User: The target is subunit F of the A1AO H+ ATPase from Thermoplasmatales. What is the site like for this antibody Fv?

Target: MNNICVIGERELITGFKLIGIGDAFEFKDKNDVLRIFNAKKYKYIFLSQSTERYFNENELNILKSSIDPLVIFVPMPGISEEESVFELAKRILGIDIGD

Starting antibody: VH: QVQLVQSGAEVKKPGSSVKVSCKASGGTYSFSAVGWVRQAPGQGLEWVGSVSETYGTTNYARKFQGRVTITADKSSNIAYMELTSLRFEDTAVYYCARIVVYAVSPENPTYVYFITVWGQGTTVTVSS VL: QSALTQPPSASGSPGQSVTISCTGTYNDVGDYNVLSWYQQHAGKVPKLMIFEVDLRLSGVPDRFSGSKSGNTASLTVSGLQAEDEADYYCSSSDSSLNTVVFGGGTKLTVL

Modelled complex:
């Protein structure tokens, strides 16, 4: 069982699948996220930042304050100084196909 | 960019053993899962088996059960496939492969497997 | 037990479309999106083209597309070009046997 889970848009999770660092699931509604979070199966949950708008304040506080699992919001391109997982996955996809 | 570099060609007699190595290099990503696929002359691709340290699993294709051992050393990024009791029909090119594995869904972890990087192949010839 | 059946050959003229089928038993193509396609040029190592039925790798031309219907997956090559001449293999995971299965391969000839 992987320690890492990624939840987000199809484009985001496709990149994560190819780099093979964890399980990846398409975001459909917040209740799926909360079920995965509460199941405590993963140490790290990478969650697309665009999904924040679907959670109420209490839910966001729970997700953002959690240390196990640690929830990491992946910013939209151009928002974070850290290389987004999406941008890293795109680079790895180019590398992985041999050229 | 990840590359898989395999040991050189081998000529072996029936009944002997071969051990092929595969080193991952050229990137920041370590070996998390390795597989082996073979291709006999003029034939298609055939799964041999894999090992995944992330899932702590080993799978070997049924036809190789009892004759194959696949190991990986995470610290050196070297994987090995050992095939024993060699037969003439084991003559093939043996490819090591970087395997990606993940769960299909969070509730029912049926796994997806596919190969993202292939080694250059190692020709193993079994002849008397 | 799973088997993936591909036609041994396919052909088309430049600019045309060709479809290569991959037919499995009732649970290895139809129930899950677990099928991949590999291309192998003569004398070369295989490379991954498509995974999960229709997810194309970066760098693979969009004239390569994948689909499925029932227990049959299909690889369609549109706008056929000379460099598309190669062997194509489908592959699926079989969770019940914890193994990977390849189809027998299809040799695509560009006329």
């Amino acid at each position: 069982m992987n320690n890492i889970c990624v939840i987000g848009e199809r484009e985001l999770i496709t990149g994560f699948k190819l780099i093979g660092i964890g399980d990846a699931f398409e975001f459909k509604d917040k209740n799926d996220v909360l079920r995965i979070f509460n199941a405590k199966k993963y140490k790290y949950i990478f969650l697309s930042q665009s999904t924040e708008r679907y959670f109420n304040e209490n839910e966001l506080n729970i997700l953002k304050s959690s240390i196990d699992p640690l929830v990491i919001f992946v910013p939209m391109p151009g928002i974070s100084e850290e290389e987004s997982v999406f941008e890293l996955a795109k680079r790895i996809l180019g590398i992985d196909i041999g050229d | 960019q990840v590359q898989l570099v395999q040991s050189g060609a081998e000529v072996k007699k029936p009944g002997s053993s071969v051990k092929v190595s595969c080193k991952a290099s050229g990137g920041t990503y370590s070996f998390s899962a390795v597989g082996w696929v073979r291709q006999a002359p003029g034939q298609g691709l055939e799964w041999v088996g894999s090992v995944s340290e992330t899932y702590g699993t080993t799978n070997y294709a049924r036809k190789f059960q009892g004759r194959v051992t696949i190991t990986a050393d995470k610290s050196s990024n070297i994987a090995y496939m050992e095939l024993t009791s060699l037969r003439f029909e084991d003559t093939a090119v043996y490819y090591c492969a970087r395997i990606v594995v993940y769960a299909v869904s969070p509730e029912n972890p049926t796994y997806v497997y596919f190969i993202t990087v292939w080694g250059q192949g190692t020709t193993v010839t079994v002849s008397s | 037990q799973s088997a993936l059946t591909q036609p041994p050959s396919a052909s088309g003229s430049p600019g045309q479309s060709v479809t290569i089928s991959c037919t499995g038993t009732y649970n290895d193509v139809g129930d899950y999106n677990v099928l991949s396609w590999y291309q192998q040029h003569a004398g070369k190592v295989p490379k991954l083209m498509i995974f999960e039925v229709d997810l194309r790798l970066s760098g693979v031309p969009d004239r390569f597309s994948g689909s499925k219907s029932g227990n049959t997956a299909s690889l369609t090559v549109s706008g056929l070009q000379a460099e598309d001449e190669a062997d194509y293999y489908c592959s699926s995971s079989d969770s019940s046997l914890n193994t990977v299965v390849f189809g027998g391969g299809t040799k695509l000839t560009v006329l």

Model: The site spans a helix bearing R10, T14, K17 and L18, the stretch from G20 to F25, and the nearby N-terminus. All structures and binding changes here are computed predictions, not observations. HC and LC mark the antibody's heavy and light chains, unprefixed residues are the target's, and numbering is sequential along each chain.

User: What does HC P106I do in CDR-H3?

Model: The proline rests on F25 and I36, and its backbone hydrogen-bonds to K41. Predicted affinity is about unchanged, so the start remains the working design. Isoleucine loses the K41 bond but keeps both nonpolar contacts, while HC A103 gains a backbone bond with A24, perhaps compensating.

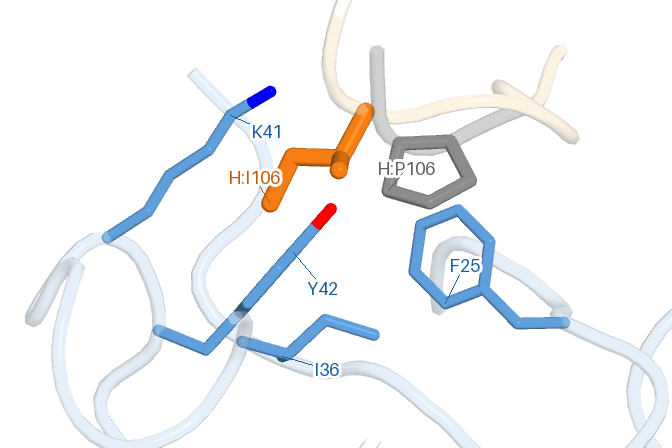
HC P106I near F25, I36 and K41, with the old side chain gray, the new one orange and target residues blue. Only one of the repeated predictions is pictured each time, with dashes for its possible hydrogen bonds; the text follows the consensus of the predictions, so the two can differ.

User: What about HC T54L + LC L57Y?

Model: HC T54 in CDR-H2 contacts N2, and LC L57 in CDR-L2 grazes L18. This variant underperforms in silico. No reliable pose emerges, so neither larger side chain can be singled out.

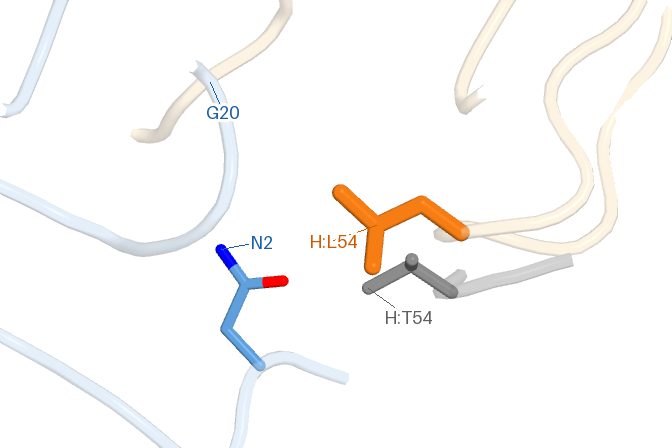
HC T54L beside N2 and G20.

User: And HC Y102R?

Model: This CDR-H3 tyrosine lies against K17. Predicted affinity decreases sharply. The pose is uncertain, but arginine may be repelled by the lysine's positive charge.

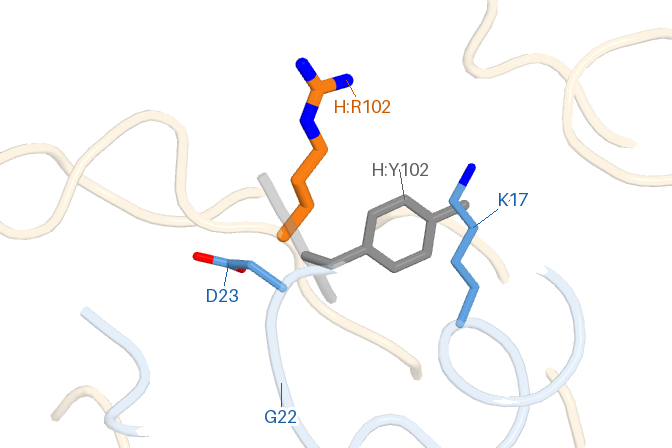
HC Y102R, overlaid on the earlier pose, with K17, G22 and D23.

User: How does LC F51R + LC E52D fare?

Model: Framework residue LC F51 covers T14, K17 and L18, while LC E52 in CDR-L2 forms a salt bridge with K17. The pair is expected to hurt badly, and yields no dependable pose. Arginine would replace an aromatic surface with positive charge beside K17, and the shorter aspartate might not reach that lysine. Either could be responsible.

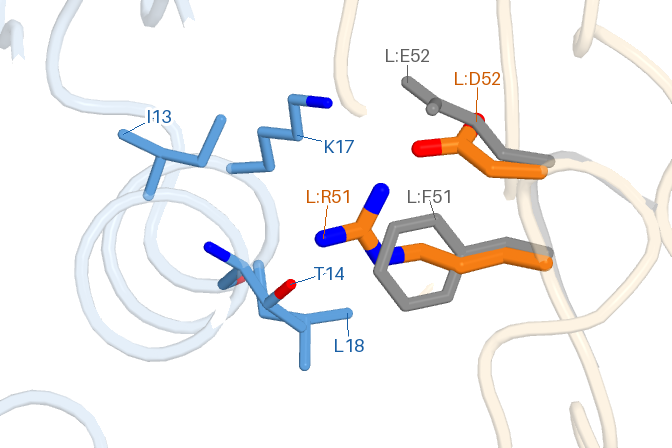
LC F51R + LC E52D, overlaid on the earlier pose, with T14, K17 and L18.

User: What happens with HC Y102Q?

Model: The ring against K17 becomes a neutral amide, and the predicted effect is negligible. Glutamine still leans on K17, although the pose shifts, suggesting that this contact doesn't require an aromatic ring.

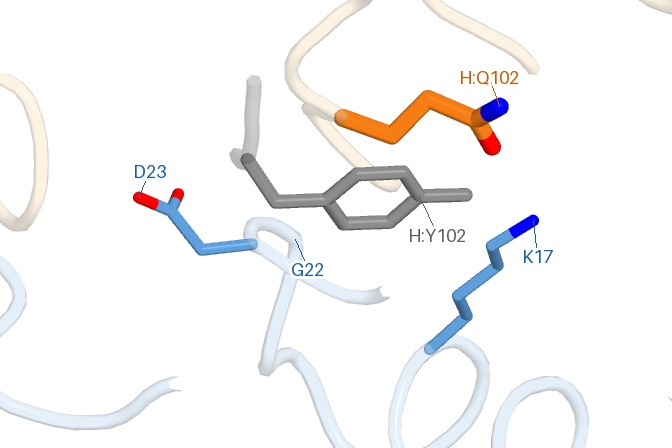
HC Y102Q near K17, G22 and D23.

User: And HC Y102F?

Model: This removes only the hydroxyl from the ring on K17. The variant performs about evenly in silico, so tyrosine stays. Phenylalanine touches K17 and G22, with bonds gained and lost nearby. The hydroxyl appears dispensable.

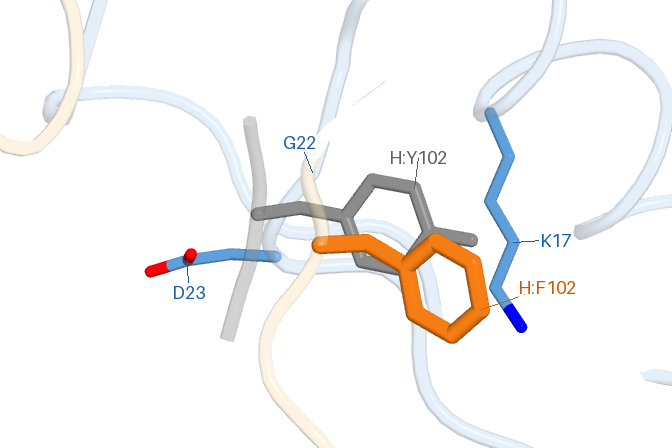
HC Y102F beside K17, G22 and D23.

User: What about HC Y29H + HC Y102R?

Model: HC Y29 in CDR-H1 has no lasting target contact, while HC Y102 sits against K17. The predicted effect is strongly negative, with no trustworthy pose. The arginine is very damaging alone, so it could account for this without any contribution from histidine.

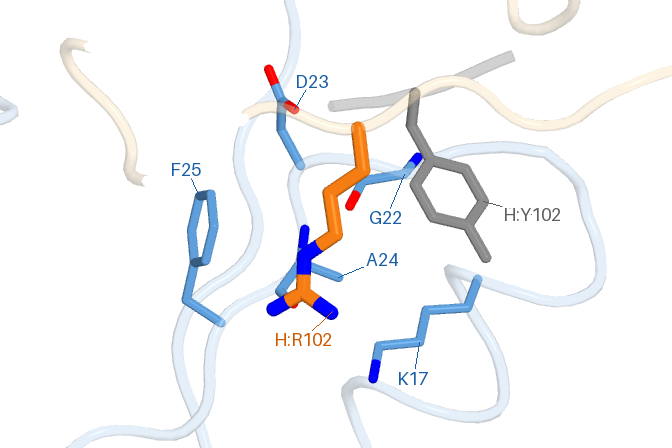
HC Y102R with K17, G22, D23 and F25.

User: How about HC V100Y + LC S58M?

Model: HC V100 in CDR-H3 nestles against G20, and LC S58 in CDR-L2 has no regular partner. These swaps are predicted to diminish binding greatly. The pose is unresolved. Glycine allows a close approach that may leave no room for tyrosine, though methionine's part isn't separated out.

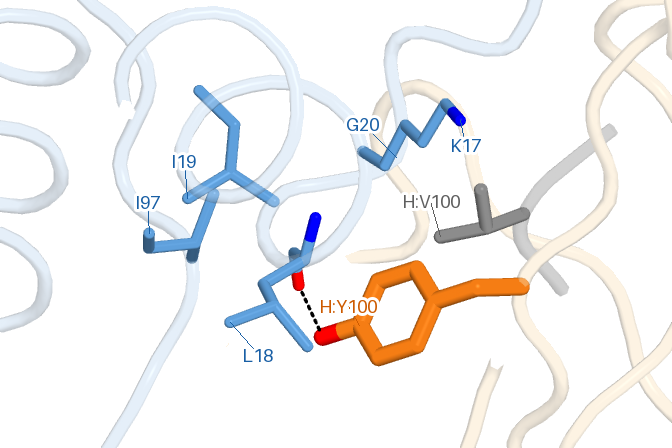
HC V100Y near K17, I19 and G20.

User: What does HC S30R + LC L55T do?

Model: HC S30 in CDR-H1 makes no consistent contact, and LC L55 in CDR-L2 brushes R10 and T14. The variant outperforms the start in silico and becomes the working design. Contacts don't explain why: arginine finds no stable partner, threonine brushes the same residues, and LC F51 loses touch with K17. Attraction toward the target's acidic C-terminal region is one possibility, as is a more polar neighbor for R10.

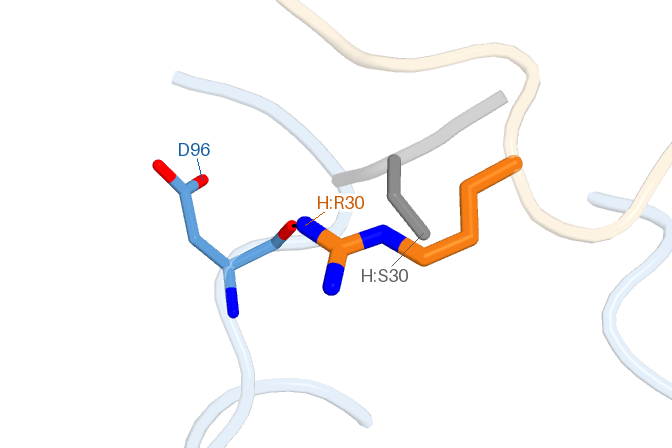
HC S30R with D96.

User: What does HC P106I do on this background?

Model: The proline again rests on F25 and I36. This time predicted affinity decreases. Isoleucine also reaches D32, but HC T54 loses M1 and N2, and HC V100 loses G20, despite new contacts elsewhere. Since this swap is neutral on the starting design, any benefit from proline's rigidity seems to depend on context.

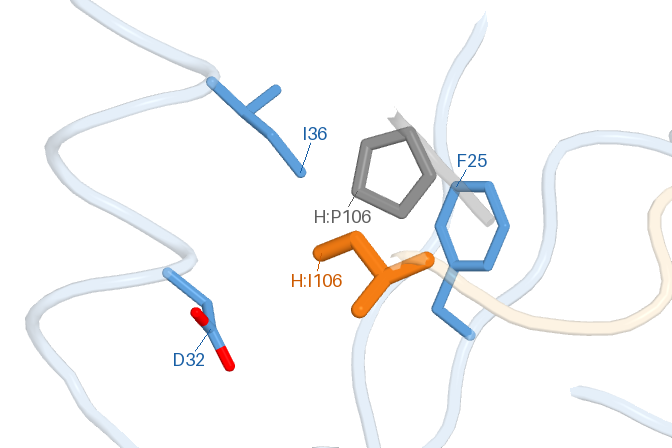
HC P106I near F25, D32 and I36.

User: And HC V101A?

Model: This CDR-H3 valine only skims N2. The swap is expected to help, and joins the working design. Alanine's backbone hydrogen-bonds to N2, HC T28 engages I19, and HC Y55 bonds to M1 as HC T54 lets go. A smaller side chain may let the loops settle more favorably.

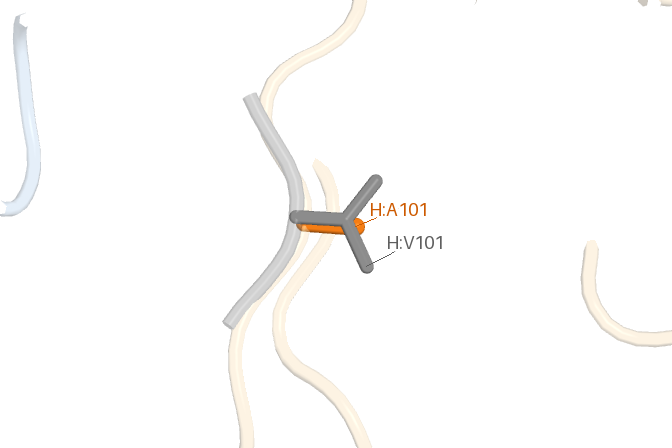
HC V101A, with no target residue close enough to draw.

User: What about HC F31L?

Model: This CDR-H1 ring lies on I21 and I95. Predicted affinity holds roughly level, and phenylalanine stays. Leucine makes no persistent contact, but HC Y29 picks up F86, possibly offsetting the loss.

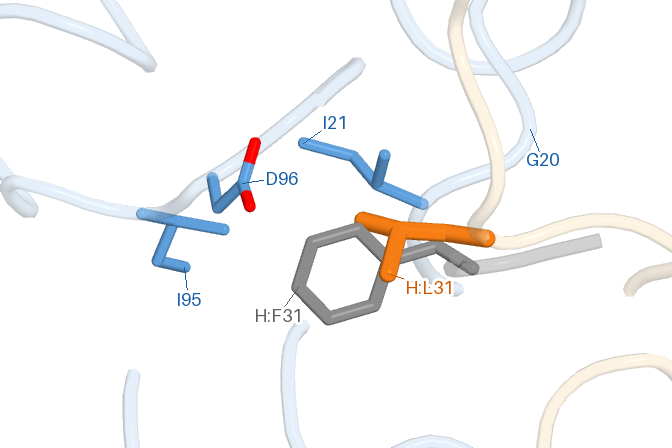
HC F31L with G20, I21 and I95.

User: How does HC A103R fare?

Model: The CDR-H3 alanine bonds to D23 through its backbone. Arginine is predicted to boost binding and is carried forward. It forms a salt bridge with D23, lies along F25, hydrogen-bonds to Y42 and pairs backbones with G22. HC Y111 also bonds to D23. A long side chain with a charged tip suits this aromatic and acidic patch, apparently outweighing the nearby positive K41 and the lost HC T28 and HC A101 bonds.

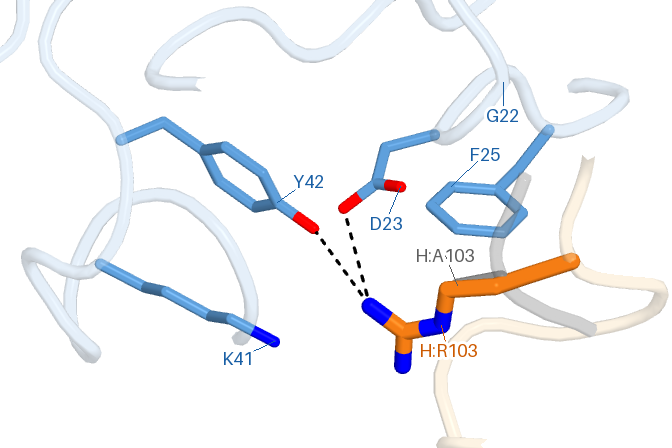
HC A103R among G22, D23, F25, K41 and Y42.

User: And HC F31L + HC V34A?

Model: HC F31 now touches I4, G20, I21 and I95, while HC V34, also in CDR-H1, has no firm contact. The predicted effect is negative. Leucine retains only G20, and alanine adds none. Losing three isoleucine contacts is a plausible cost, but HC F31L alone is neutral on the earlier background, so HC V34A may contribute.

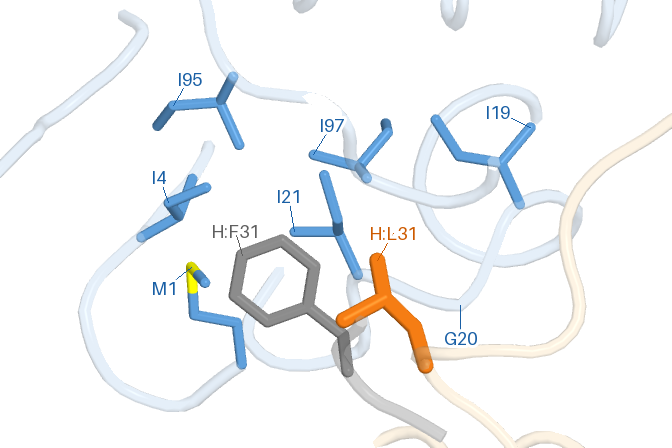
HC F31L near I4, G20, I21 and I95.

User: What happens with HC R98Q + HC S105A?

Model: In CDR-H3, HC R98 hydrogen-bonds to the backbone of L18 and I19, and HC S105 grazes F25. The variant underperforms severely in silico. Glutamine loses those bonds, whereas alanine still grazes F25. The likelier cause is losing arginine, whose reach and charge suit the exposed carbonyls at a helix's end, though neither swap is tested alone.

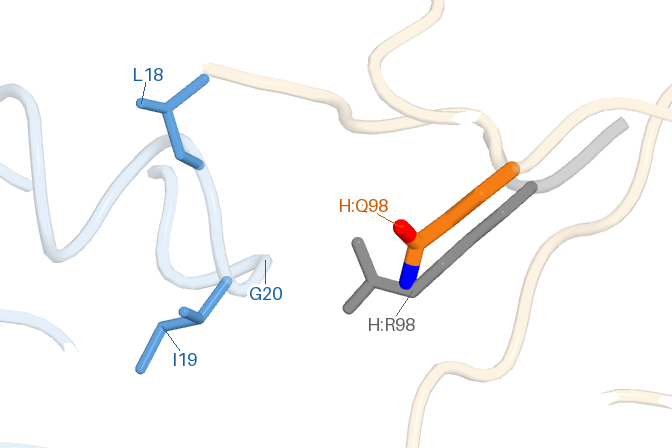
HC R98Q beside L18, I19 and G20.

User: What about HC T28L?

Model: This CDR-H1 threonine lightly brushes D96. The swap is expected to make little difference and isn't kept. Leucine finds no regular partner, and there is probably little to lose.

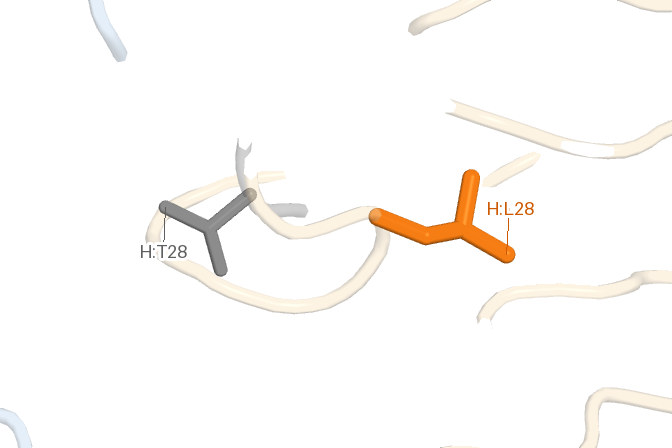
HC T28L, with the old binder overlaid on the new pose and no target residue close enough to draw.

User: And HC F114T + LC L35A?

Model: HC F114 in CDR-H3 rests on L18, while LC L35 in CDR-L1 has no sustained target contact. Predicted affinity increases, and both swaps enter the working design. Neither new residue holds onto the target, and HC P106 loses I36, so contacts don't explain the gain. Smaller side chains might ease packing within the antibody.

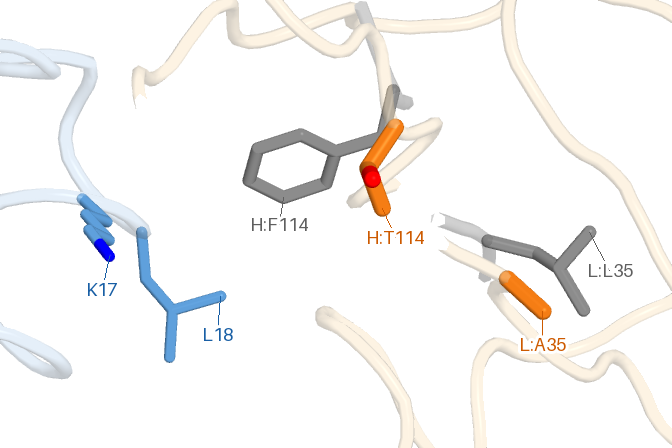
HC F114T + LC L35A with K17 and L18.

User: Which design comes out best overall?

Model: The one carrying HC S30R + HC V101A + HC A103R + HC F114T + LC L35A + LC L55T. It far outperforms the start in silico, and its interface is modelled with confidence.

Final antibody: VH: QVQLVQSGAEVKKPGSSVKVSCKASGGTYRFSAVGWVRQAPGQGLEWVGSVSETYGTTNYARKFQGRVTITADKSSNIAYMELTSLRFEDTAVYYCARIVAYRVSPENPTYVYTITVWGQGTTVTVSS VL: QSALTQPPSASGSPGQSVTISCTGTYNDVGDYNVASWYQQHAGKVPKLMIFEVDTRLSGVPDRFSGSKSGNTASLTVSGLQAEDEADYYCSSSDSSLNTVVFGGGTKLTVL

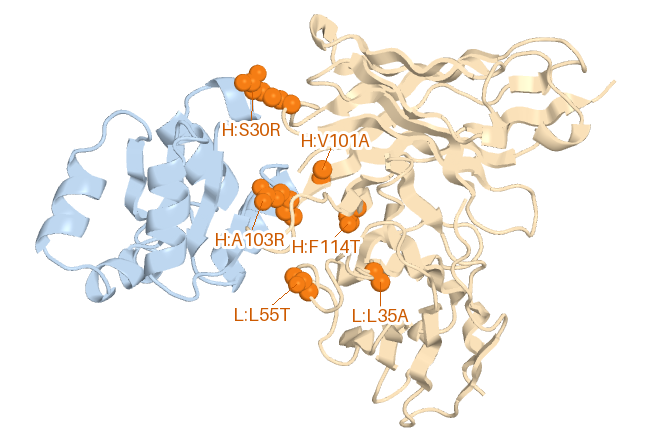
The whole final complex, with the target pale blue, the binder pale orange and side chains that differ from the start as orange spheres.

User: So what does this target want from a binder?

Model: The predictions favor two CDR-H3 arginines: HC R103 across D23, F25 and Y42, and probably HC R98 on the backbone of L18 and I19. Between them, they favor compact residues at HC 100 and HC 101, and an uncharged one at HC 102, where tyrosine, phenylalanine and glutamine all serve.

In the final model, nonpolar contact comes from HC F31 on I21 and I97, HC P106 on F25, and LC F51 on the helix. Around these, LC E52 pairs with K17, LC D54 and LC T55 engage R10, and HC R30 reaches the backbone of D96, though the individual value of these polar contacts is untested.

The predictions argue against positive charge beside K17 and, less certainly because the swaps come in pairs, against bulk facing G20 at HC 100 or a shorter, neutral side chain at HC 98.